# Side-chain replacements in a minibinder against a Streptomyces PilZ domain-containing protein

The target was a PilZ domain-containing protein from Streptomyces, possibly a single domain of it. Its binding site consisted mostly of β-strands, bordered by loops.

Target sequence: MTHSNLREPSTGNTASGGPVQAGPGRAIPATDASGGKALLNPEMAARPFDFRGHGVFEREVTLPGSRGAGTMVLASITEFSPVTDDPIMGSAIVTLHSVAPQSGGTVKVRMEVRWPEDLSVRVQFMYFL

Starting 64-residue minibinder: SKKEKKMKKFIEELKKMPKQGKVVVYFPKNVKVKLKFSDEELKEAIVSVFEGQGIEVKIIETEQ

Modelled complex:
Amino acid sequence: MTHSNLREPSTGNTASGGPVQAGPGRAIPATDASGGKALLNPEMAARPFDFRGHGVFEREVTLPGSRGAGTMVLASITEFSPVTDDPIMGSAIVTLHSVAPQSGGTVKVRMEVRWPEDLSVRVQFMYFL
Amino acid sequence: SKKEKKMKKFIEELKKMPKQGKVVVYFPKNVKVKLKFSDEELKEAIVSVFEGQGIEVKIIETEQ
Repeated sequence: MTHSNLREPSTGNTASGGPVQAGPGRAIPATDASGGKALLNPEMAARPFDFRGHGVFEREVTLPGSRGAGTMVLASITEFSPVTDDPIMGSAIVTLHSVAPQSGGTVKVRMEVRWPEDLSVRVQFMYFL
Repeated sequence: SKKEKKMKKFIEELKKMPKQGKVVVYFPKNVKVKLKFSDEELKEAIVSVFEGQGIEVKIIETEQ
């Protein structure tokens, strides 16, 4: 099966069973972690993660250098082609419902992909270190 | 000033964020962005950038 003609949001043929770590992201230098409180200069990290799914589903990934449950996190979601690595603005509604950093340094994310089959999505996390 | 440069950089990174729609923000109740930005300054910057792009922002605070 060739993948070259599957640029639209449809059945993907890449068996990506979990989060896909992006390469080294743009990491803003870590802030001083004094006193155990979130004493943060506005130093941020940006980490994309790739998922597959449809309907409403949840995933959990590690946010390196995050402050656990006290992390301020922004998240956005984009459908993308795993073949070209380009974003796709297709017919599927793709949205985020919730982002919940965890005490162990992970983040839970609830996504929605309104499509009858799995699509590839990329969640960009931006967070204070 | 140093604070203004950091705020501009933060805003630039927000603008670069890939997005198709709503941005969800988890804003911890007791997280202090000490010495540089108040919670209000951060929230205003976030809302202003994304509303200026026509992007809905959902801010989740920790008491939920």

The binder's first strand paired with the target's backbone at V73 and A75, while its helices and loops covered a hydrophobic patch formed by target M44, M72, L74, M126 and F128. All structures and binding outcomes here were predicted rather than measured.

## Q20S, K22Q and F50L

Honestly, the Q20S/K22Q/F50L mutant looked like a large step backward in predicted binding. Binder Q20 had hydrogen-bonded to the backbone of target E79 and I88, whereas the shorter serine bonded to I77 and T78. Q22 lost the lysine's bond to the target's L96 backbone, and L50, in the second helix, no longer reached target L74. Any of these losses could have mattered, and the starting design remained the parent.

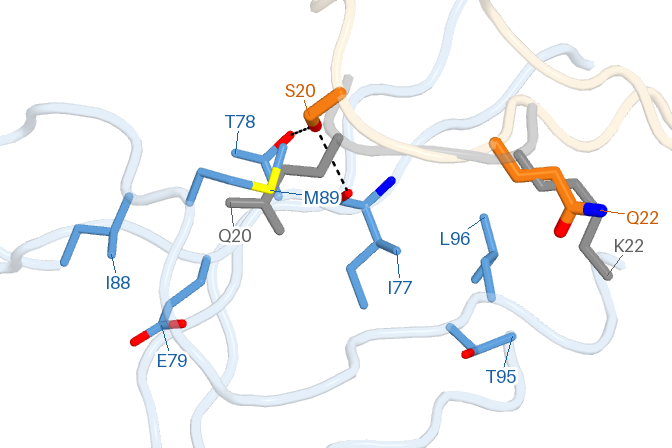
Q20S and K22Q near target T78, E79, I88 and L96, with old side chains gray, new ones orange and target residues blue. The close-ups each come from a single predicted structure, whose polar contacts are dashed; the text goes by what most predictions agree on, which may be fewer bonds.

## P28L

P28L: a far worse binder, by prediction. The proline had sat at the end of the binder's first strand, against target G70, T71 and M72. The mutant could not be placed reliably, so I can only infer that the compact, rigid ring suited this turn better than leucine.

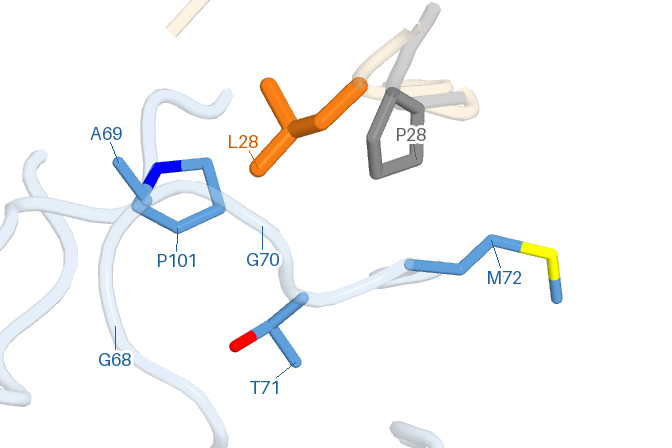
P28L, laid onto the parent's pose, beside target G70, T71 and M72.

## M17F, Y26N and V31F

Together, M17F, Y26N and V31F in the binding region were predicted to favor binding. Binder F17 kept the methionine's contacts with target L74, A75, Q124 and M126, and added S76 and F125. N26 preserved the strand pairing with target V73 but moved its other hydrogen bond from the backbone of A69 to that of T71. In the following loop, F31 reached target R67, M72 and F128, where valine had made no lasting contact. The two rings plausibly covered the hydrophobic patch more fully, though no replacement was tested alone. This mutant became the parent.

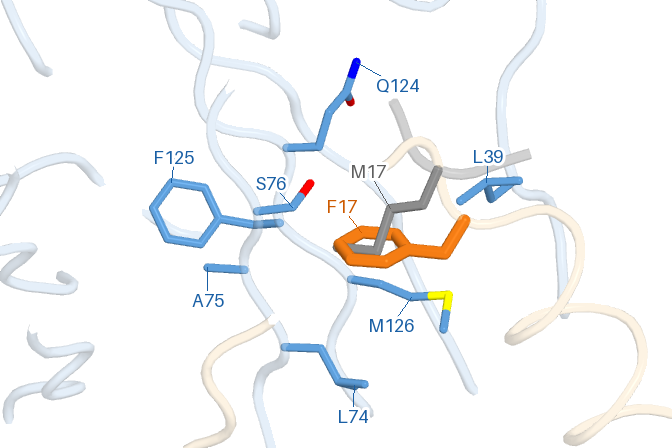
M17F among target L74, S76, Q124, F125 and M126.

## P18E, K22E and K32E

The P18E/K22E/K32E mutant looked like a serious setback in modelled binding. In the parent, binder P18, K22 and K32 had hydrogen-bonded to target S76, L96 and R67, respectively. No trustworthy complex emerged for the mutant. Glutamate cannot replace lysine as a donor to a backbone carbonyl, and losing proline may also have loosened the loop.

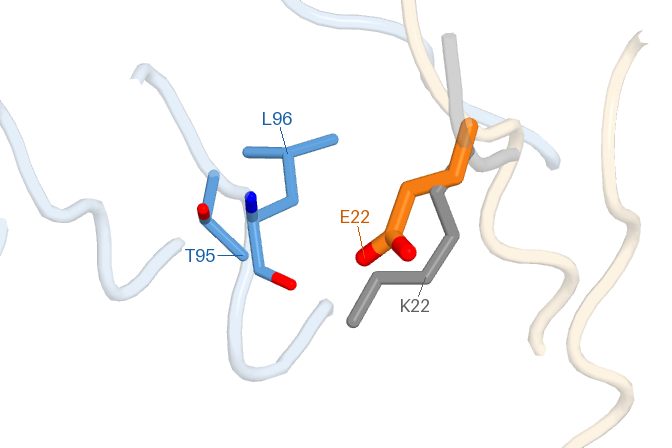
K22E beside target T95 and L96.

## Q20W, V23K and F27W

Q20W, V23K and F27W: much weaker predicted binding. Binder Q20 had rested on target T78 and M89, V23 on L74, and F27 on M72. The mutant's placement was uncertain, but a charge beside hydrophobic L74 and two bulky indoles at the interface were all plausible liabilities.

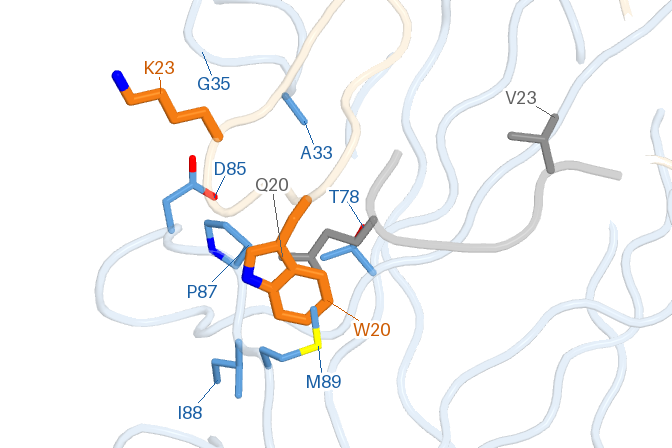
Q20W and V23K, superimposed on the parent's pose, with target T78, P87, I88 and M89.

## V25F

V25F, within the binder's pairing strand, was predicted to strongly disfavor binding. Valine had lain against target L74, and with phenylalanine no convincing bound arrangement was found. A small β-branched residue suits a strand, and the ring was probably too large for the space.

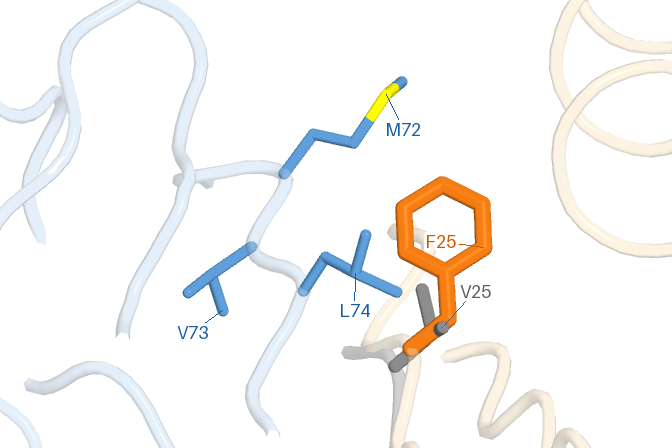
V25F next to target M72, V73 and L74.

## F17M and N26Y

The F17M/N26Y mutant looked like a step backward in the prediction. It restored two starting residues while keeping F31. Binder M17 lacked the ring's contacts with target S76, Q124 and F125, and Y26 bonded to the backbone of target A69 again instead of T71. At least one of F17 and N26 therefore seemed useful, though their shares could not be separated.

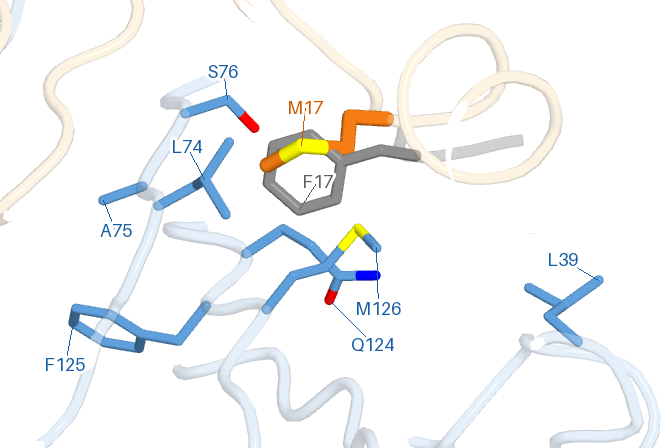
F17M against target L74, S76, Q124, F125 and M126.

## F17G, P18E and V23F

F17G, P18E and V23F: a far poorer binder, as computed. Glycine removed the ring that had spanned the target strands carrying L74 and M126, glutamate replaced the proline on target Q124, and F23 added bulk where valine had met L74. With no dependable model of the complex, lost packing, a floppier loop and crowding all remained possible causes.

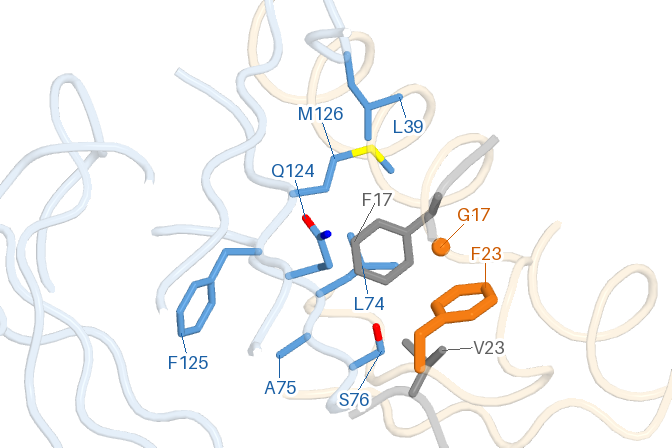
F17G and V23F, overlaid on the parent's pose, near target L74, S76, Q124 and M126.

## L14V and I46A

L14V and I46A, in the binder's two helices, heavily disfavored binding in the prediction. L14 had only grazed target L74 and M126, while I46 had contacted target M72. The mutant found no well-defined position. Those modest contacts hardly explained so large a loss, and trimming both side chains may have undermined the binder's own core.

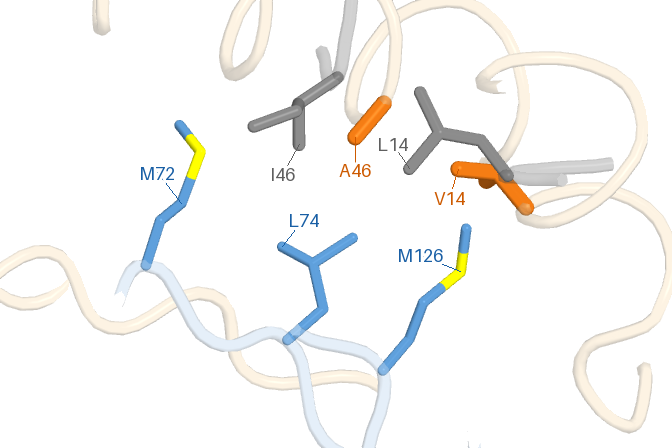
L14V and I46A near target M72, L74 and M126.

## K19A

Honestly, the K19A mutant looked like an improvement in predicted binding. Both lysine and alanine merely brushed target S76, but their neighbors rearranged. Binder Q20 and K22 gained backbone hydrogen bonds to S76, and Q20 also bonded to target T78. Meanwhile, binder P18 lost its bond to S76, and E13 eased off target M126. The small side chain may have let the loop settle more favorably, and this mutant became the parent.

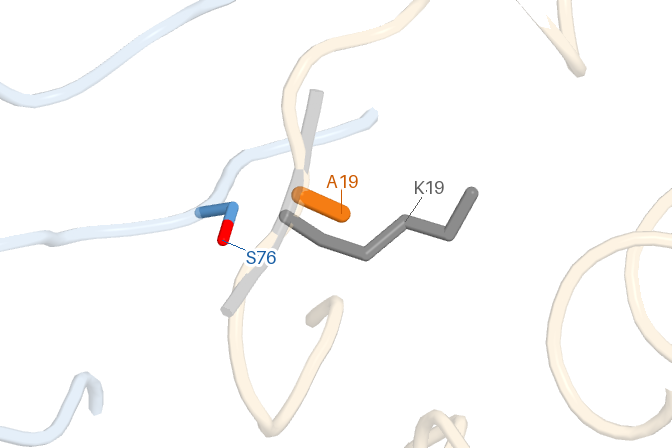
K19A beside target S76.

## E13I, N26W and K34W

E13I, N26W and K34W: a worse predicted binder. Binder I13 gained packing against target M126, and W34 against N41, P42 and F128, where the old residues had scarcely met the target. However, W26 lost the asparagine's bond to the target's T71 backbone, and binder K32 let go of target R67. The added hydrophobic contact apparently did not repay the costs.

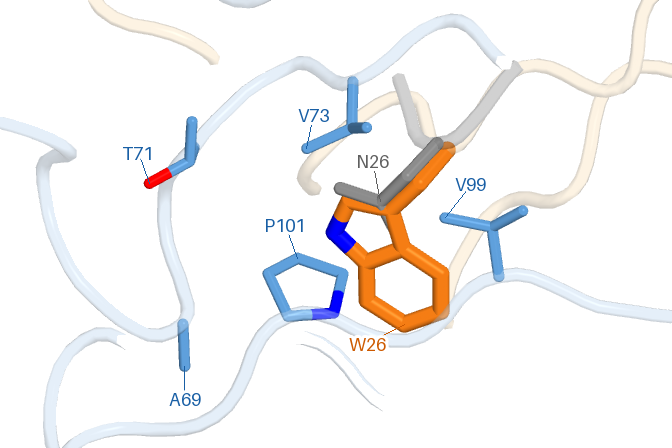
N26W near target T71, V73 and P101.

## F17Q, V25M and L35T

Across the binding region, F17Q, V25M and L35T were computed to disfavor binding severely. Binder Q17 hydrogen-bonded to target S76 but gave up L74, A75 and F125. M25 reached target M72 as well as L74, and T35 lost a faint contact with target L39. The binder shifted, and Q20 and K22 lost their backbone bonds to S76. This fitted a preference for a hydrophobic ring at position 17, without isolating it.

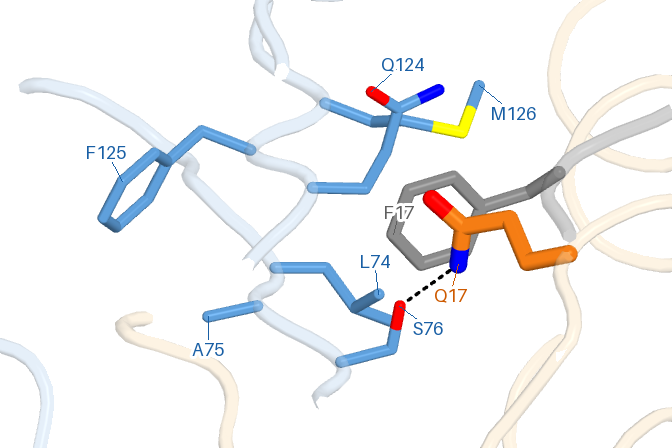
F17Q among target L74, A75, S76, Q124 and M126.

## E13L and V33T

The E13L/V33T mutant looked like a step forward in modelled binding. In the binder's first helix, glutamate had only skimmed target I28 and M126, whereas leucine settled against L39 and M44. T33 gained just a glancing contact with target F128. Leucine meeting two nonpolar side chains was the more obvious explanation, although the replacements were not separated. Both were carried into the new parent.

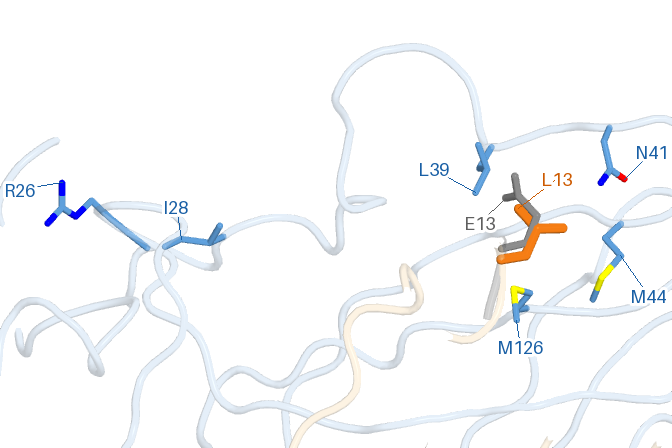
E13L near target I28, L39, M44 and M126.

## N26T, P28S and K58T

N26T, P28S and K58T: a much worse binder, by prediction. T26 kept the strand pairing but bonded to the backbone of target V99 instead of T71. S28 retained only target G70 among the proline's partners, and T58, in the binder's second strand, lost the lysine's bond to the target's H97 backbone. Binder Q20 and K22 also lost hydrogen bonds. As with P28L, removing the proline may have been costly.

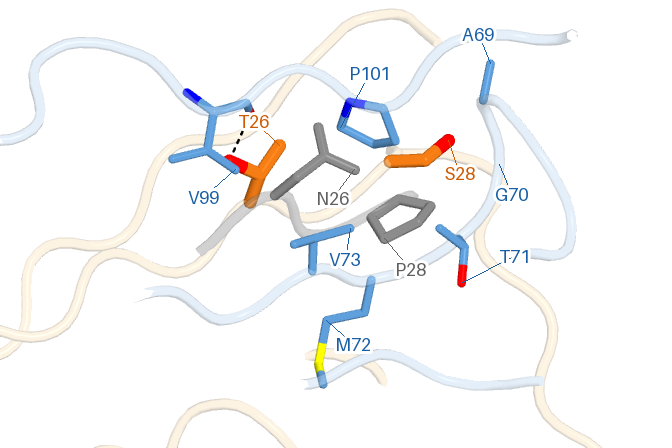
N26T and P28S beside target G70, T71, M72 and V99.

## A19Q

A19Q, in the loop before the binder's first strand, was predicted to disfavor binding. Glutamine touched target S76 as lightly as alanine had, but binder K22 lost its bond to target L96, and V24 its contact with target S98. Since alanine outperformed both lysine and glutamine, a short side chain probably helped indirectly, through the loop's shape.

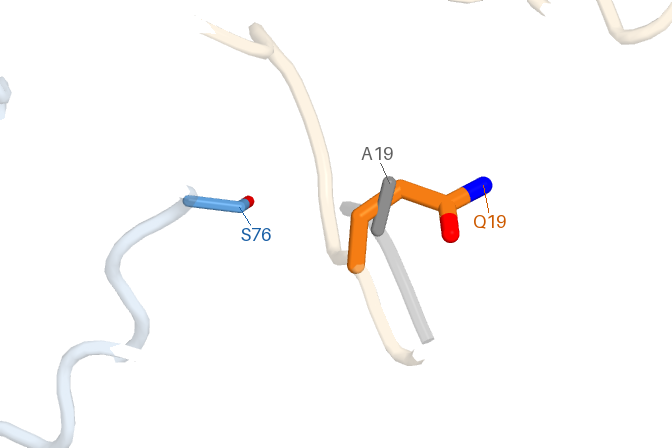
A19Q beside target S76, with the parent laid onto the mutant's pose.

## K6D, K22Q and Q53R

Honestly, the K6D/K22Q/Q53R mutant looked like a wash in predicted binding. D6 lost the lysine's salt bridge to target E43. Q22 lost the bond to target L96 but kept its backbone bond to S76, and position 53 made no stable contact either way. Both lysine side chains thus seemed dispensable in this combination, and the parent was kept.

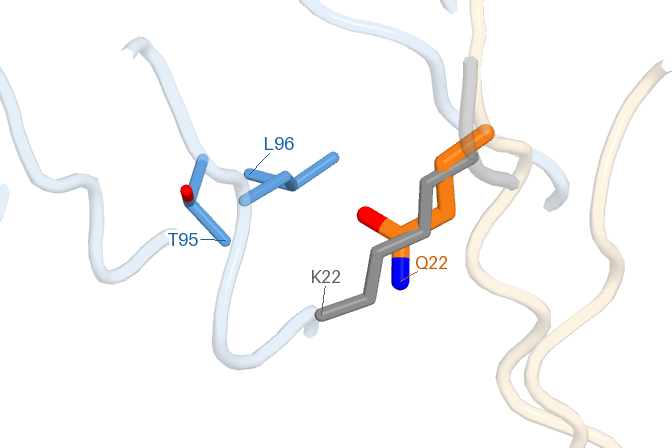
K22Q near target T95 and L96.

## The design with E13L, M17F, K19A, Y26N, V31F and V33T

The best design carried these six replacements and was predicted to bind far better than the start, with a confidently modelled interface.

Final sequence: SKKEKKMKKFIELLKKFPAQGKVVVNFPKNFKTKLKFSDEELKEAIVSVFEGQGIEVKIIETEQ

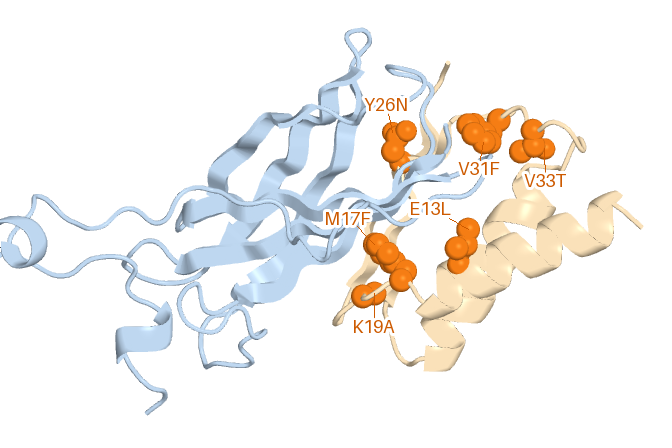
The final complex, with the target pale blue, the binder pale orange and the side chains that differ from the start as orange spheres.

Against this target, the predictions favored a binder strand paired through positions 24 and 26 with target A75 and V73. That strand did best with compact valine at 25 and proline at 28, and possibly benefited from asparagine at 26 bonding to target T71. Around it, the preferred designs covered the hydrophobic patch with phenylalanines at 17 and 31 and leucine at 13, though each arrived alongside other replacements. Alanine suited position 19, with nearby Q20 and K22 bonding to target S76.

The clearest things to avoid were a bulky ring at 25, leucine at 28 and long polar side chains at 19. Combined replacements also argued against removing the ring at 17, putting charge or bulk at 23, introducing glutamates at 18, 22 and 32, and shrinking the helix residues L14, I46 and F50.